# Fitting an antibody Fv to a Streptomyces isochorismatase

A tyrosine, the only one in the target sequence, sat at the binding site between an acidic stretch and a patch of valine and leucine side chains. The target was a Streptomyces isochorismatase, possibly just one domain of it, and the binder was an antibody Fv. All structures and binding effects described here were computed, not observed in an experiment.

Target sequence: MAMTLAQLRNDVADVLGEDPADIPDDENLVDYGLDSVRLMSLAGRWNRDHGIEVAVTDLSEEPALEKWAVLLGVTG

Starting Fv: VH: EVQLVESGGDLVKPGGSLKLSCAASRFDEDVDVMSWVRQTPDKRLEWVATIRKSGSRKYYPDSVKGRFTISRDNAKNTLYLQMSSLRSEDTAMYYCARFAKGALEYWGQGTSVTVSS VL: DVVMTQTPLSLPVSLGDQASISCRSSQSLLDILAGNRLHWYLQKPGQSPKVLMYKVSERASGVSDRFSGSGSGTDFTLKISRVEAEDLGVYFCSQVLYGQYTFGAGTKLELK

Backbone model:
């Protein structure tokens, strides 16, 4: 199942409790409230909803929205 | 370099209201999280409000929740703090501050608020 | 509510001394992704606070390598290897957990 950029942004905003417009594209999401629990929640959601198999360790290397878009194979 | 200049501090009576302003000399897209922090006469620091770039989410500690409102005008690069129901314990130097890298990176010079009968 | 406790509250020194400032939090500040969410600020006499150290040990731009930070979880230390006149002022530790900022009471570094 393909995930869109809008879905990625909304999922991140949801776990952070923030407005999607306030999620930075290229900043470290850890500085915006991302932690290990929220990251595991995102990875689990993406596996269940989109069939995406991504290691939490891969997401944690560069936790930024634009890096995740590439890693997750996000389509327009 | 970023400069933050607070204004609007005054002497007010308990129960009064006051609106503080913070003018930023430069913004860029990544400097979009702004906060107010106060320093009480005993020199302790207390966070009082945070606002994100969209302005839709505002955060306060319980000590000021319901009495203080943070807002921003992005077109004017200006941050505001509307204070109401002021109490003597709100007496402090009020700083605005810019978030970066998980911390409050830059602070203005402060504006003094005194709440006294 | 996270409580930050600094010791000492006053630290008289001579120039050239080593100085050490302790900060303890009532809850662990460590997350395996985010690291330790502990920062240091310096307020020099007559000035506003300014960030000194990010995330325990990362010096802010322009901060001398005489400053080093260490610690994890609940116990943190800021050290100055050789105190200079420009280091005098009040040092605050701070944390952000659950979207709330709290600060220690400050340690005043002053000439004896």
């Amino acid at each position: 199942m393909a995930m869109t950029l809008a879905q990625l942004r909304n999922d991140v905003a949801d776990v952070l409790g923030e407005d999607p417009a306030d999620i930075p594209d290229d900043e470290n999401l850890v500085d915006y409230g991302l932690d290990s629990v929220r990251l595991m929640s995102l990875a689990g959601r993406w596996n269940r909803d989109h069939g995406i198999e991504v290691a939490v360790t891969d997401l944690s290397e560069e936790p930024a929205l634009e890096k995740w878009a590439v890693l997750l194979g996000v389509t327009g | 370099e970023v400069q933050l200049v607070e204004s609007g501090g005054d002497l007010v009576k308990p129960g009064g209201s006051l609106k503080l302003s913070c003018a930023a000399s430069r913004f860029d897209e990544d400097v979009d999280v702004m906060s107010w922090v106060r320093q009480t006469p005993d020199k302790r620091l207390e966070w009082v409000a945070t606002i994100r770039k969209s302005g839709s989410r505002k955060y306060y500690p319980d000590s000021v929740k319901g009495r203080f409102t943070i807002s921003r005008d992005n077109a004017k690069n200006t941050l505001y703090l509307q204070m109401s129901s002021l109490r003597s314990e709100d007496t402090a130097m009020y700083y605005c501050a810019r978030f970066a890298k998980g911390a409050l990176e830059y602070w203005g010079q402060g504006t003094s608020v005194t709440v006294s009968s | 509510d996270v409580v930050m406790t600094q010791t000492p509250l006053s630290l008289p020194v001579s120039l050239g001394d080593q100085a050490s400032i302790s900060c303890r939090s009532s809850q662990s500040l460590l997350d395996i992704l985010a690291g330790n969410r502990l920062h240091w600020y310096l307020q020099k006499p007559g000035q506003s606070p300014k960030v000194l150290m990010y995330k325990v040990s990362e010096r802010a731009s322009g901060v001398s390598d005489r400053f080093s930070g260490s610690g994890s979880g609940t116990d943190f230390t800021l050290k100055i290897s050789r105190v200079e006149a420009e280091d005098l002022g009040v040092y605050f530790c701070s944390q952000v957990l659950y979207g709330q900022y709290t600060f220690g009471a400050g340690t005043k570094l002053e000439l004896k």

Residues are numbered sequentially along each chain, not by an antibody scheme. H: and L: mark the binder's heavy and light chains, and unprefixed residues belong to the target. Each variant was built on the current lead, the best design up to that point, and compared with it.

## CDR-H2 and CDR-L1 across the site

When H:R57→F was introduced into the starting design, predicted binding declined sharply. This CDR-H2 arginine had hydrogen-bonded to the G17 backbone and rested against E18, whereas the variant could not be placed reliably. A phenyl ring offers neither a donor nor a positive charge, which probably suited this acidic loop poorly.

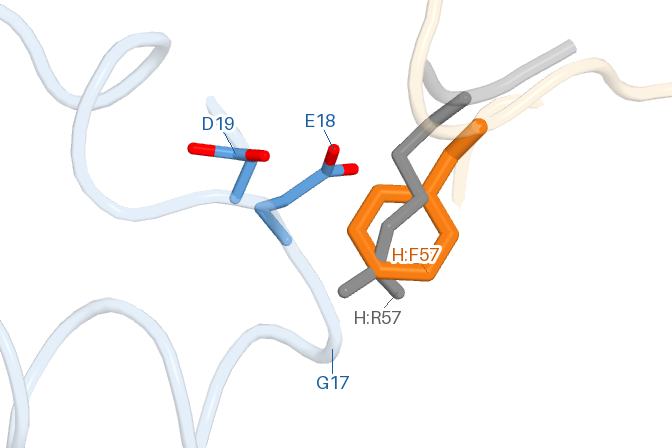
H:R57→F near G17, E18 and D19, with the old side chain gray, the new one orange and target residues blue. Throughout, dashed lines are the polar contacts of just the one model drawn; some don't hold up in repeat predictions, and the text doesn't count them.

For the variant with L:D31→G and L:I32→T, predicted affinity fell steeply. In CDR-L1, L:D31 had hydrogen-bonded to the side chain and backbone of S36, despite the like charge of D35 nearby, and L:I32 had leaned on S36. No dependable pose emerged, and either mutation could have been responsible.

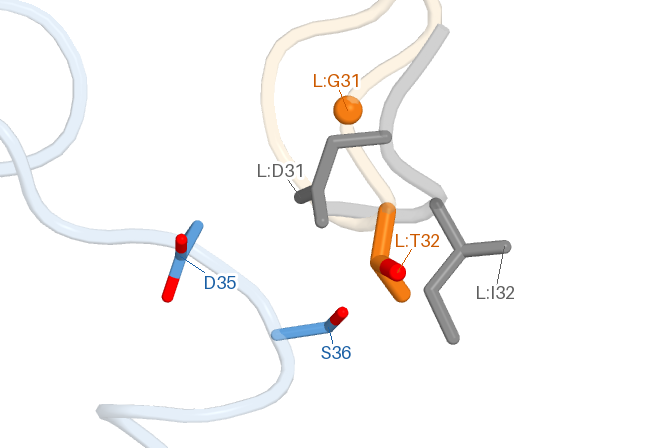
L:D31→G and L:I32→T near D35 and S36, with the variant laid onto the earlier pose.

With H:R52→T and H:K53→R, the modelled hold on the target was much weaker. H:R52 had formed a salt bridge with E18 and lain against D22, while H:K53 only grazed D22. The binding mode became uncertain, perhaps because this design still relied on that bridge.

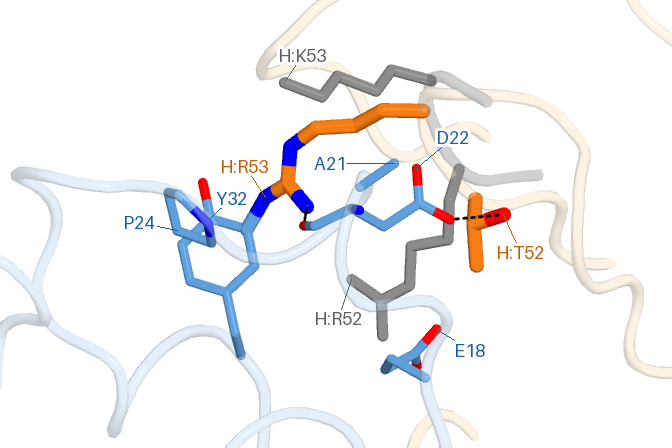
H:R52→T and H:K53→R with E18, A21, D22, P24 and Y32.

The variant combining H:R52→S and H:F99→G was predicted to bind far less tightly, again without a credible pose. It gave up both the arginine's salt bridge and the CDR-H3 ring that had covered D31 and Y32, so the two costs could not be separated.

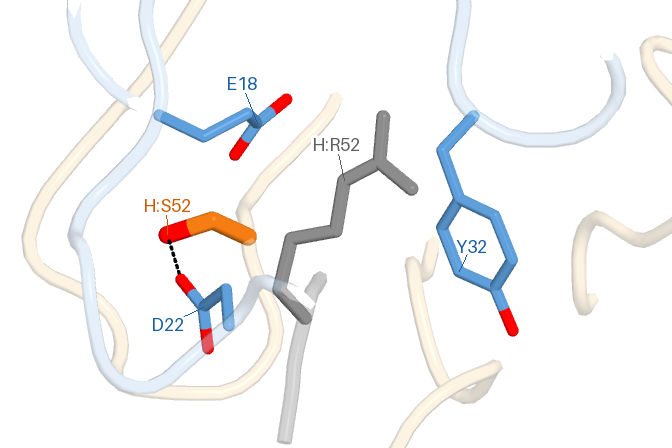
H:R52→S with E18, D22 and Y32.

The prediction for H:R57→A with L:D31→E was a loss. Alanine hardly reached E18, and the hydrogen bond to G17 disappeared, as did that from H:S56 to D19. The glutamate kept the bonds to S36 but remained close to D35. The contacts therefore pointed toward the missing arginine, without proving it, and the starting design remained the lead.

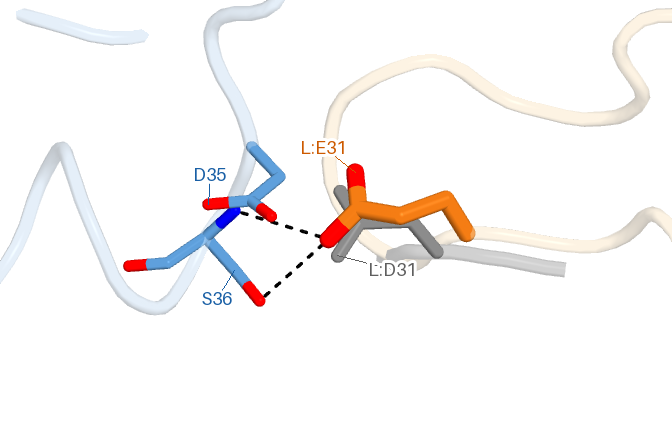
L:D31→E beside D35 and S36.

## The loops around Y32

When L:Y98→L and L:G99→F were introduced, predicted binding improved. Neither CDR-L3 position had made steady contact before; now the leucine lay against G33 and the phenylalanine against Y32. H:R52 also reached Y32 and the D22 backbone, and L:R37 hydrogen-bonded to the V30 backbone. Burying more surface around the tyrosine plausibly helped, and both mutations were carried into the new lead.

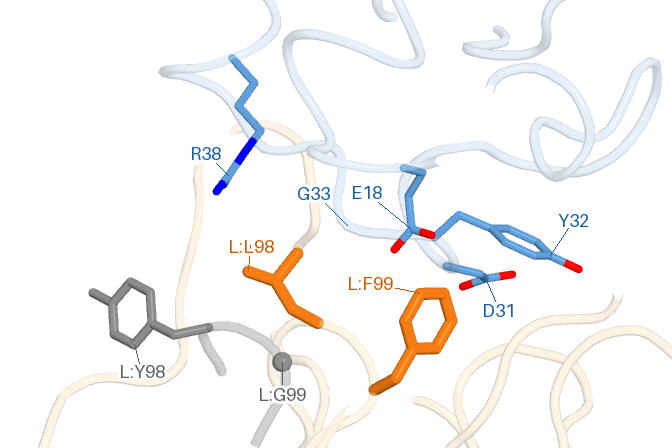
L:Y98→L and L:G99→F with E18, D31, Y32, G33 and R38, the old binder laid onto the new pose.

For the variant carrying H:R52→S, H:S56→Y, H:F99→Q and H:G102→Y, computed affinity dropped far below the lead's. It replaced the arginine spanning E18, D22 and Y32, the serine bonded to D19, the ring on D31 and Y32, and a glycine just brushing D31. Crowding by the tyrosines or lost contacts might have been to blame, but there was no trustworthy pose to check.

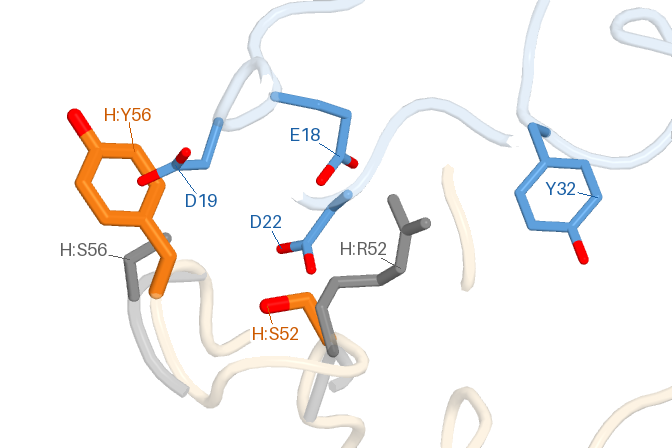
H:R52→S and H:S56→Y with E18, D19, D22 and Y32, the variant laid onto the earlier pose.

## V30 and the E18 loop

In the variant with L:A34→G and L:V56→A, the predicted grip was much weaker. Glycine lost the alanine's contact with V30, while L:56, in CDR-L2, made no steady contact either way. The binder shifted: L:D31 and L:I32 moved onto V30, but H:S56 left D19 and H:R57 no longer rested on E18. A light-chain change had apparently loosened the heavy chain's hold.

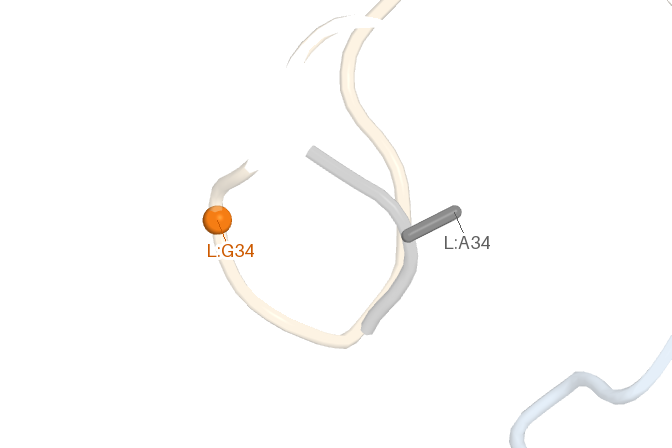
L:A34→G, with the old binder laid onto the new pose and no target residue close enough to draw.

A variant with H:Y59→F and H:G102→I was expected to bind far less tightly than the lead and could not be positioned with confidence. It removed the hydroxyl that had hydrogen-bonded to E18 and put a branched side chain beside D31, where there may have been little room.

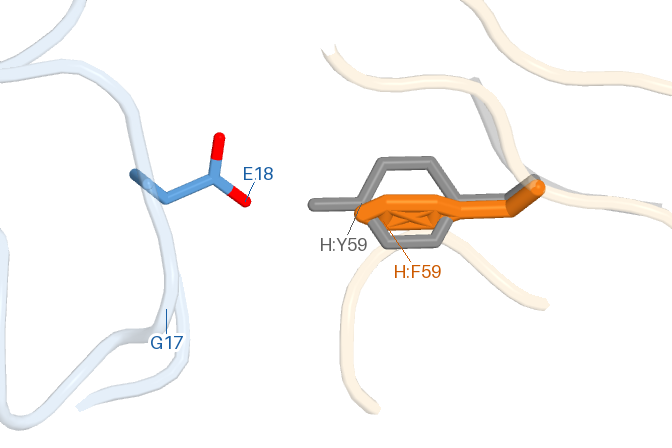
H:Y59→F near G17 and E18, with the variant laid onto the earlier pose.

## CDR-H2 beside D22

The prediction for H:R52→T alone was a gain, and it became the lead. Threonine gave up the E18 salt bridge and the packing on Y32 but hydrogen-bonded to D22. In CDR-H1, H:D32 gained a hydrogen bond to Y32, while H:S56 lost its bond to D19. The same mutation had fared badly alongside H:K53→R, before CDR-L3 was changed, so the added packing at Y32 may have made the arginine dispensable.

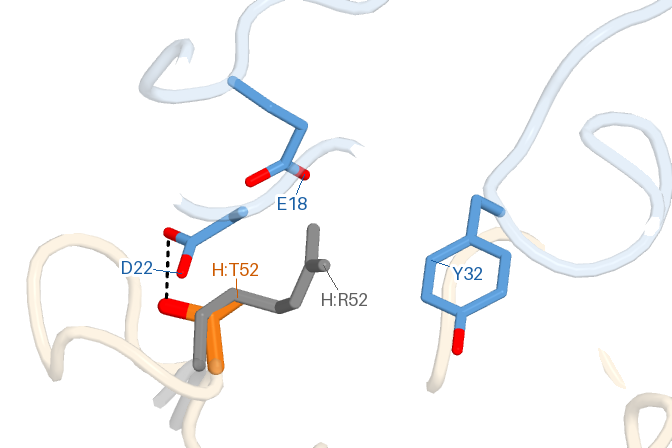
H:R52→T with E18, D22 and Y32.

When H:E29→F and H:K53→R were introduced, modelled binding held about steady. Position H:29, in CDR-H1, had no steady target contact as either residue. The arginine settled against D22, but H:D32 lost its bond to Y32, possibly an even trade. Neither mutation was kept.

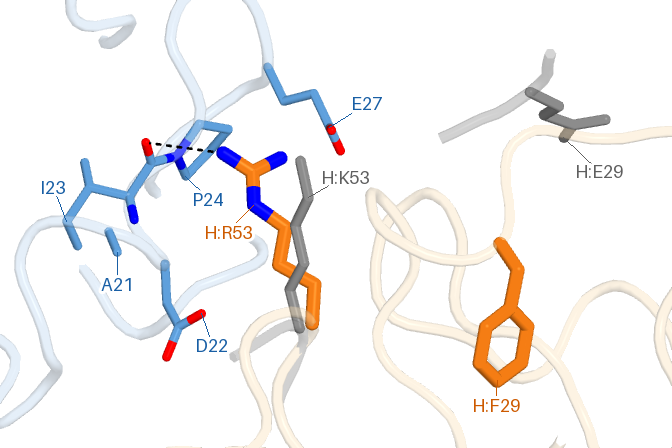
H:K53→R and H:E29→F with A21, D22, I23, P24 and E27.

For H:K53→R alone, predicted affinity stayed roughly level, leaving the lead unchanged. Where lysine had skimmed D22, arginine hydrogen-bonded to the A21 backbone. Such a bond may do little more than replace one made with water.

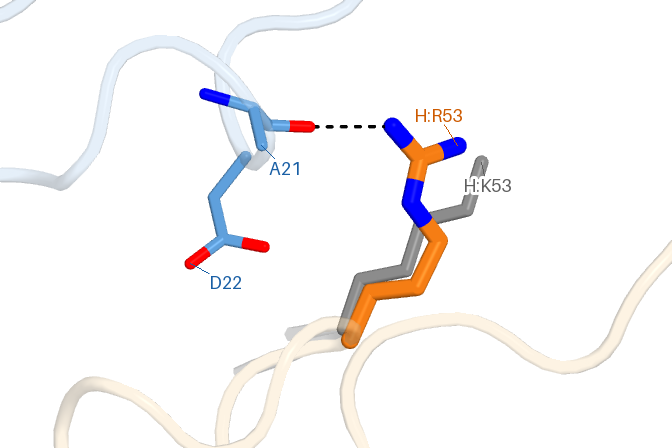
H:K53→R beside A21 and D22.

## The V30–L39 patch and its surroundings

With H:D32→H, H:K53→R, L:I32→F and L:A34→G together, the predicted hold was stronger. Whereas L:I32 had only brushed S36, phenylalanine spread across V30, L34, D35, S36 and L39. H:R53 made a backbone hydrogen bond with D22, lay on P24 and bonded to Y32, which H:H32 no longer contacted. L:G34 again lost V30.

As the pose shifted, H:R57 gained a salt bridge to E18 and H:K101 a backbone bond to E27, while H:Y59 lost its bond to E18 and H:F99 left D31. The ring's fit on a largely nonpolar patch was an appealing explanation, but no variant isolated it. All four mutations entered the lead.

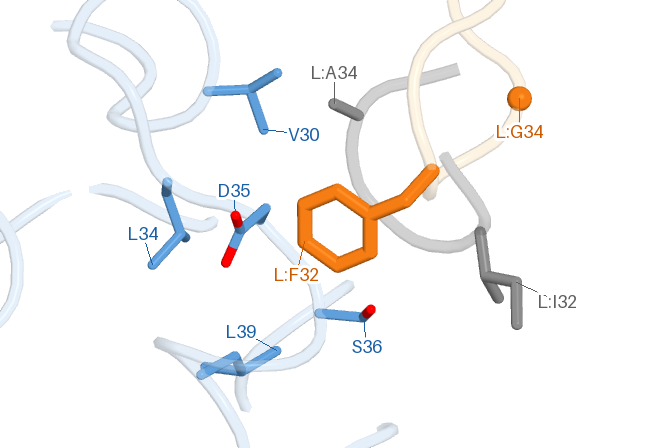
L:I32→F and L:A34→G with V30, L34, D35, S36 and L39.

The variant with H:V33→L, H:R53→L, H:S56→P and L:F32→E was predicted to bind far less tightly. H:L33 gained packing on Y32, but H:L53 lost the arginine's hydrogen bonds, and proline could not keep the bond H:S56 now made to D22. L:E32 bonded to S36, yet gave up the ring's broad packing and put negative charge beside D35. These losses probably outweighed the new contacts.

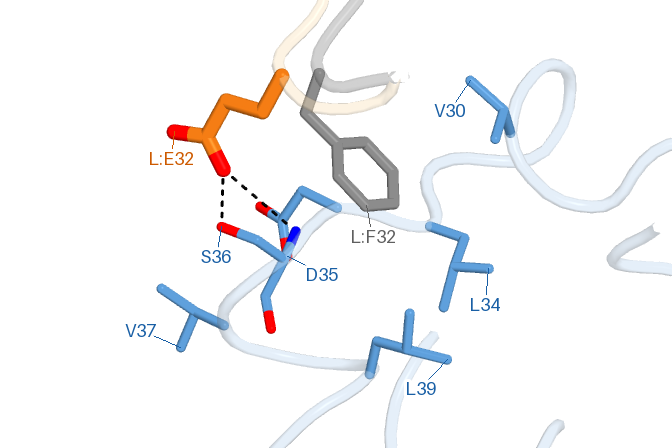
L:F32→E with V30, L34, D35, S36, V37 and L39.

The computed result for H:T52→S with L:L33→K was a loss. Serine hydrogen-bonded to D22, which the threonine by now scarcely touched. Lysine bonded to the backbones of S60 and E61 but surrendered the leucine's contact with V30. The bonds from H:R53 to Y32 and H:K101 to E27 also vanished, so the new polar contacts apparently did not cover the cost.

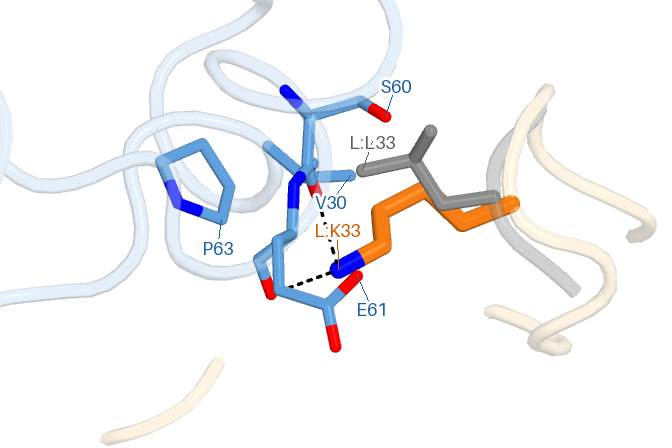
L:L33→K with V30, S60, E61 and P63.

When H:E105→D was introduced, predicted binding was about unchanged, and the mutation was not kept. This CDR-H3 position had no steady contact in either form. H:R53 lost its contacts with P24 and Y32, and the contacts did not explain why that cost so little.

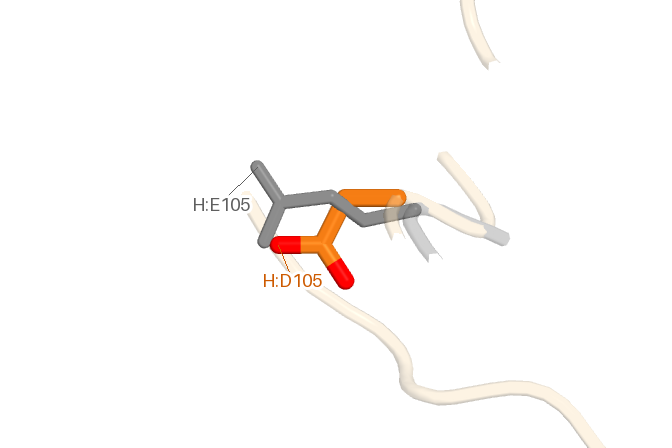
H:E105→D, with no target residue close enough to draw.

## What the target wants from a binder

The best design carried H:D32→H, H:R52→T, H:K53→R, L:I32→F, L:A34→G, L:Y98→L and L:G99→F. Its interface was modelled with confidence, and its predicted binding was far better than the starting design's.

Final Fv: VH: EVQLVESGGDLVKPGGSLKLSCAASRFDEDVHVMSWVRQTPDKRLEWVATITRSGSRKYYPDSVKGRFTISRDNAKNTLYLQMSSLRSEDTAMYYCARFAKGALEYWGQGTSVTVSS VL: DVVMTQTPLSLPVSLGDQASISCRSSQSLLDFLGGNRLHWYLQKPGQSPKVLMYKVSERASGVSDRFSGSGSGTDFTLKISRVEAEDLGVYFCSQVLLFQYTFGAGTKLELK

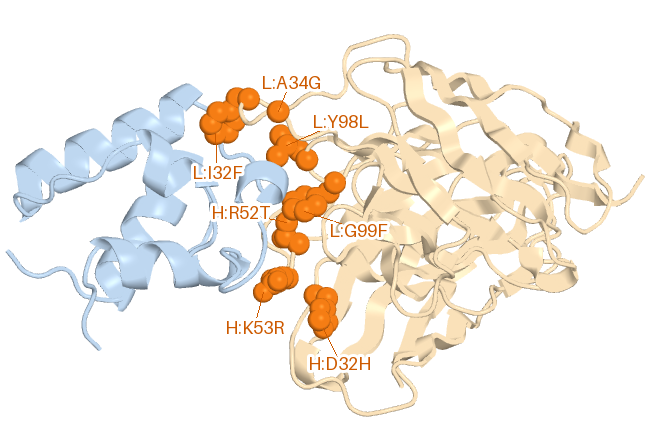
The whole final complex, with the target pale blue, the binder pale orange and side chains that differ from the start as orange spheres.

The predictions favored hydrogen-bond donors and positive charge along the acidic stretch: arginine at H:57 for G17 and E18, and small hydroxyl side chains at H:54 and H:56 for D22. Threonine at H:52 helped after CDR-L3 had changed, while arginine at H:53 made no difference alone. L:K55 supplied a salt bridge to D31.

Elsewhere they favored nonpolar packing, with phenylalanines at H:99 and L:99 against Y32, another at L:32 across the V30–L39 patch, and leucine at L:33 on V30 and S60. Much of this evidence came from combined mutations. With that caveat, the changes to avoid were removing H:R57, stripping the ring from H:99, adding bulk at H:102, and putting charged side chains in place of the hydrophobic ones at L:32 and L:33.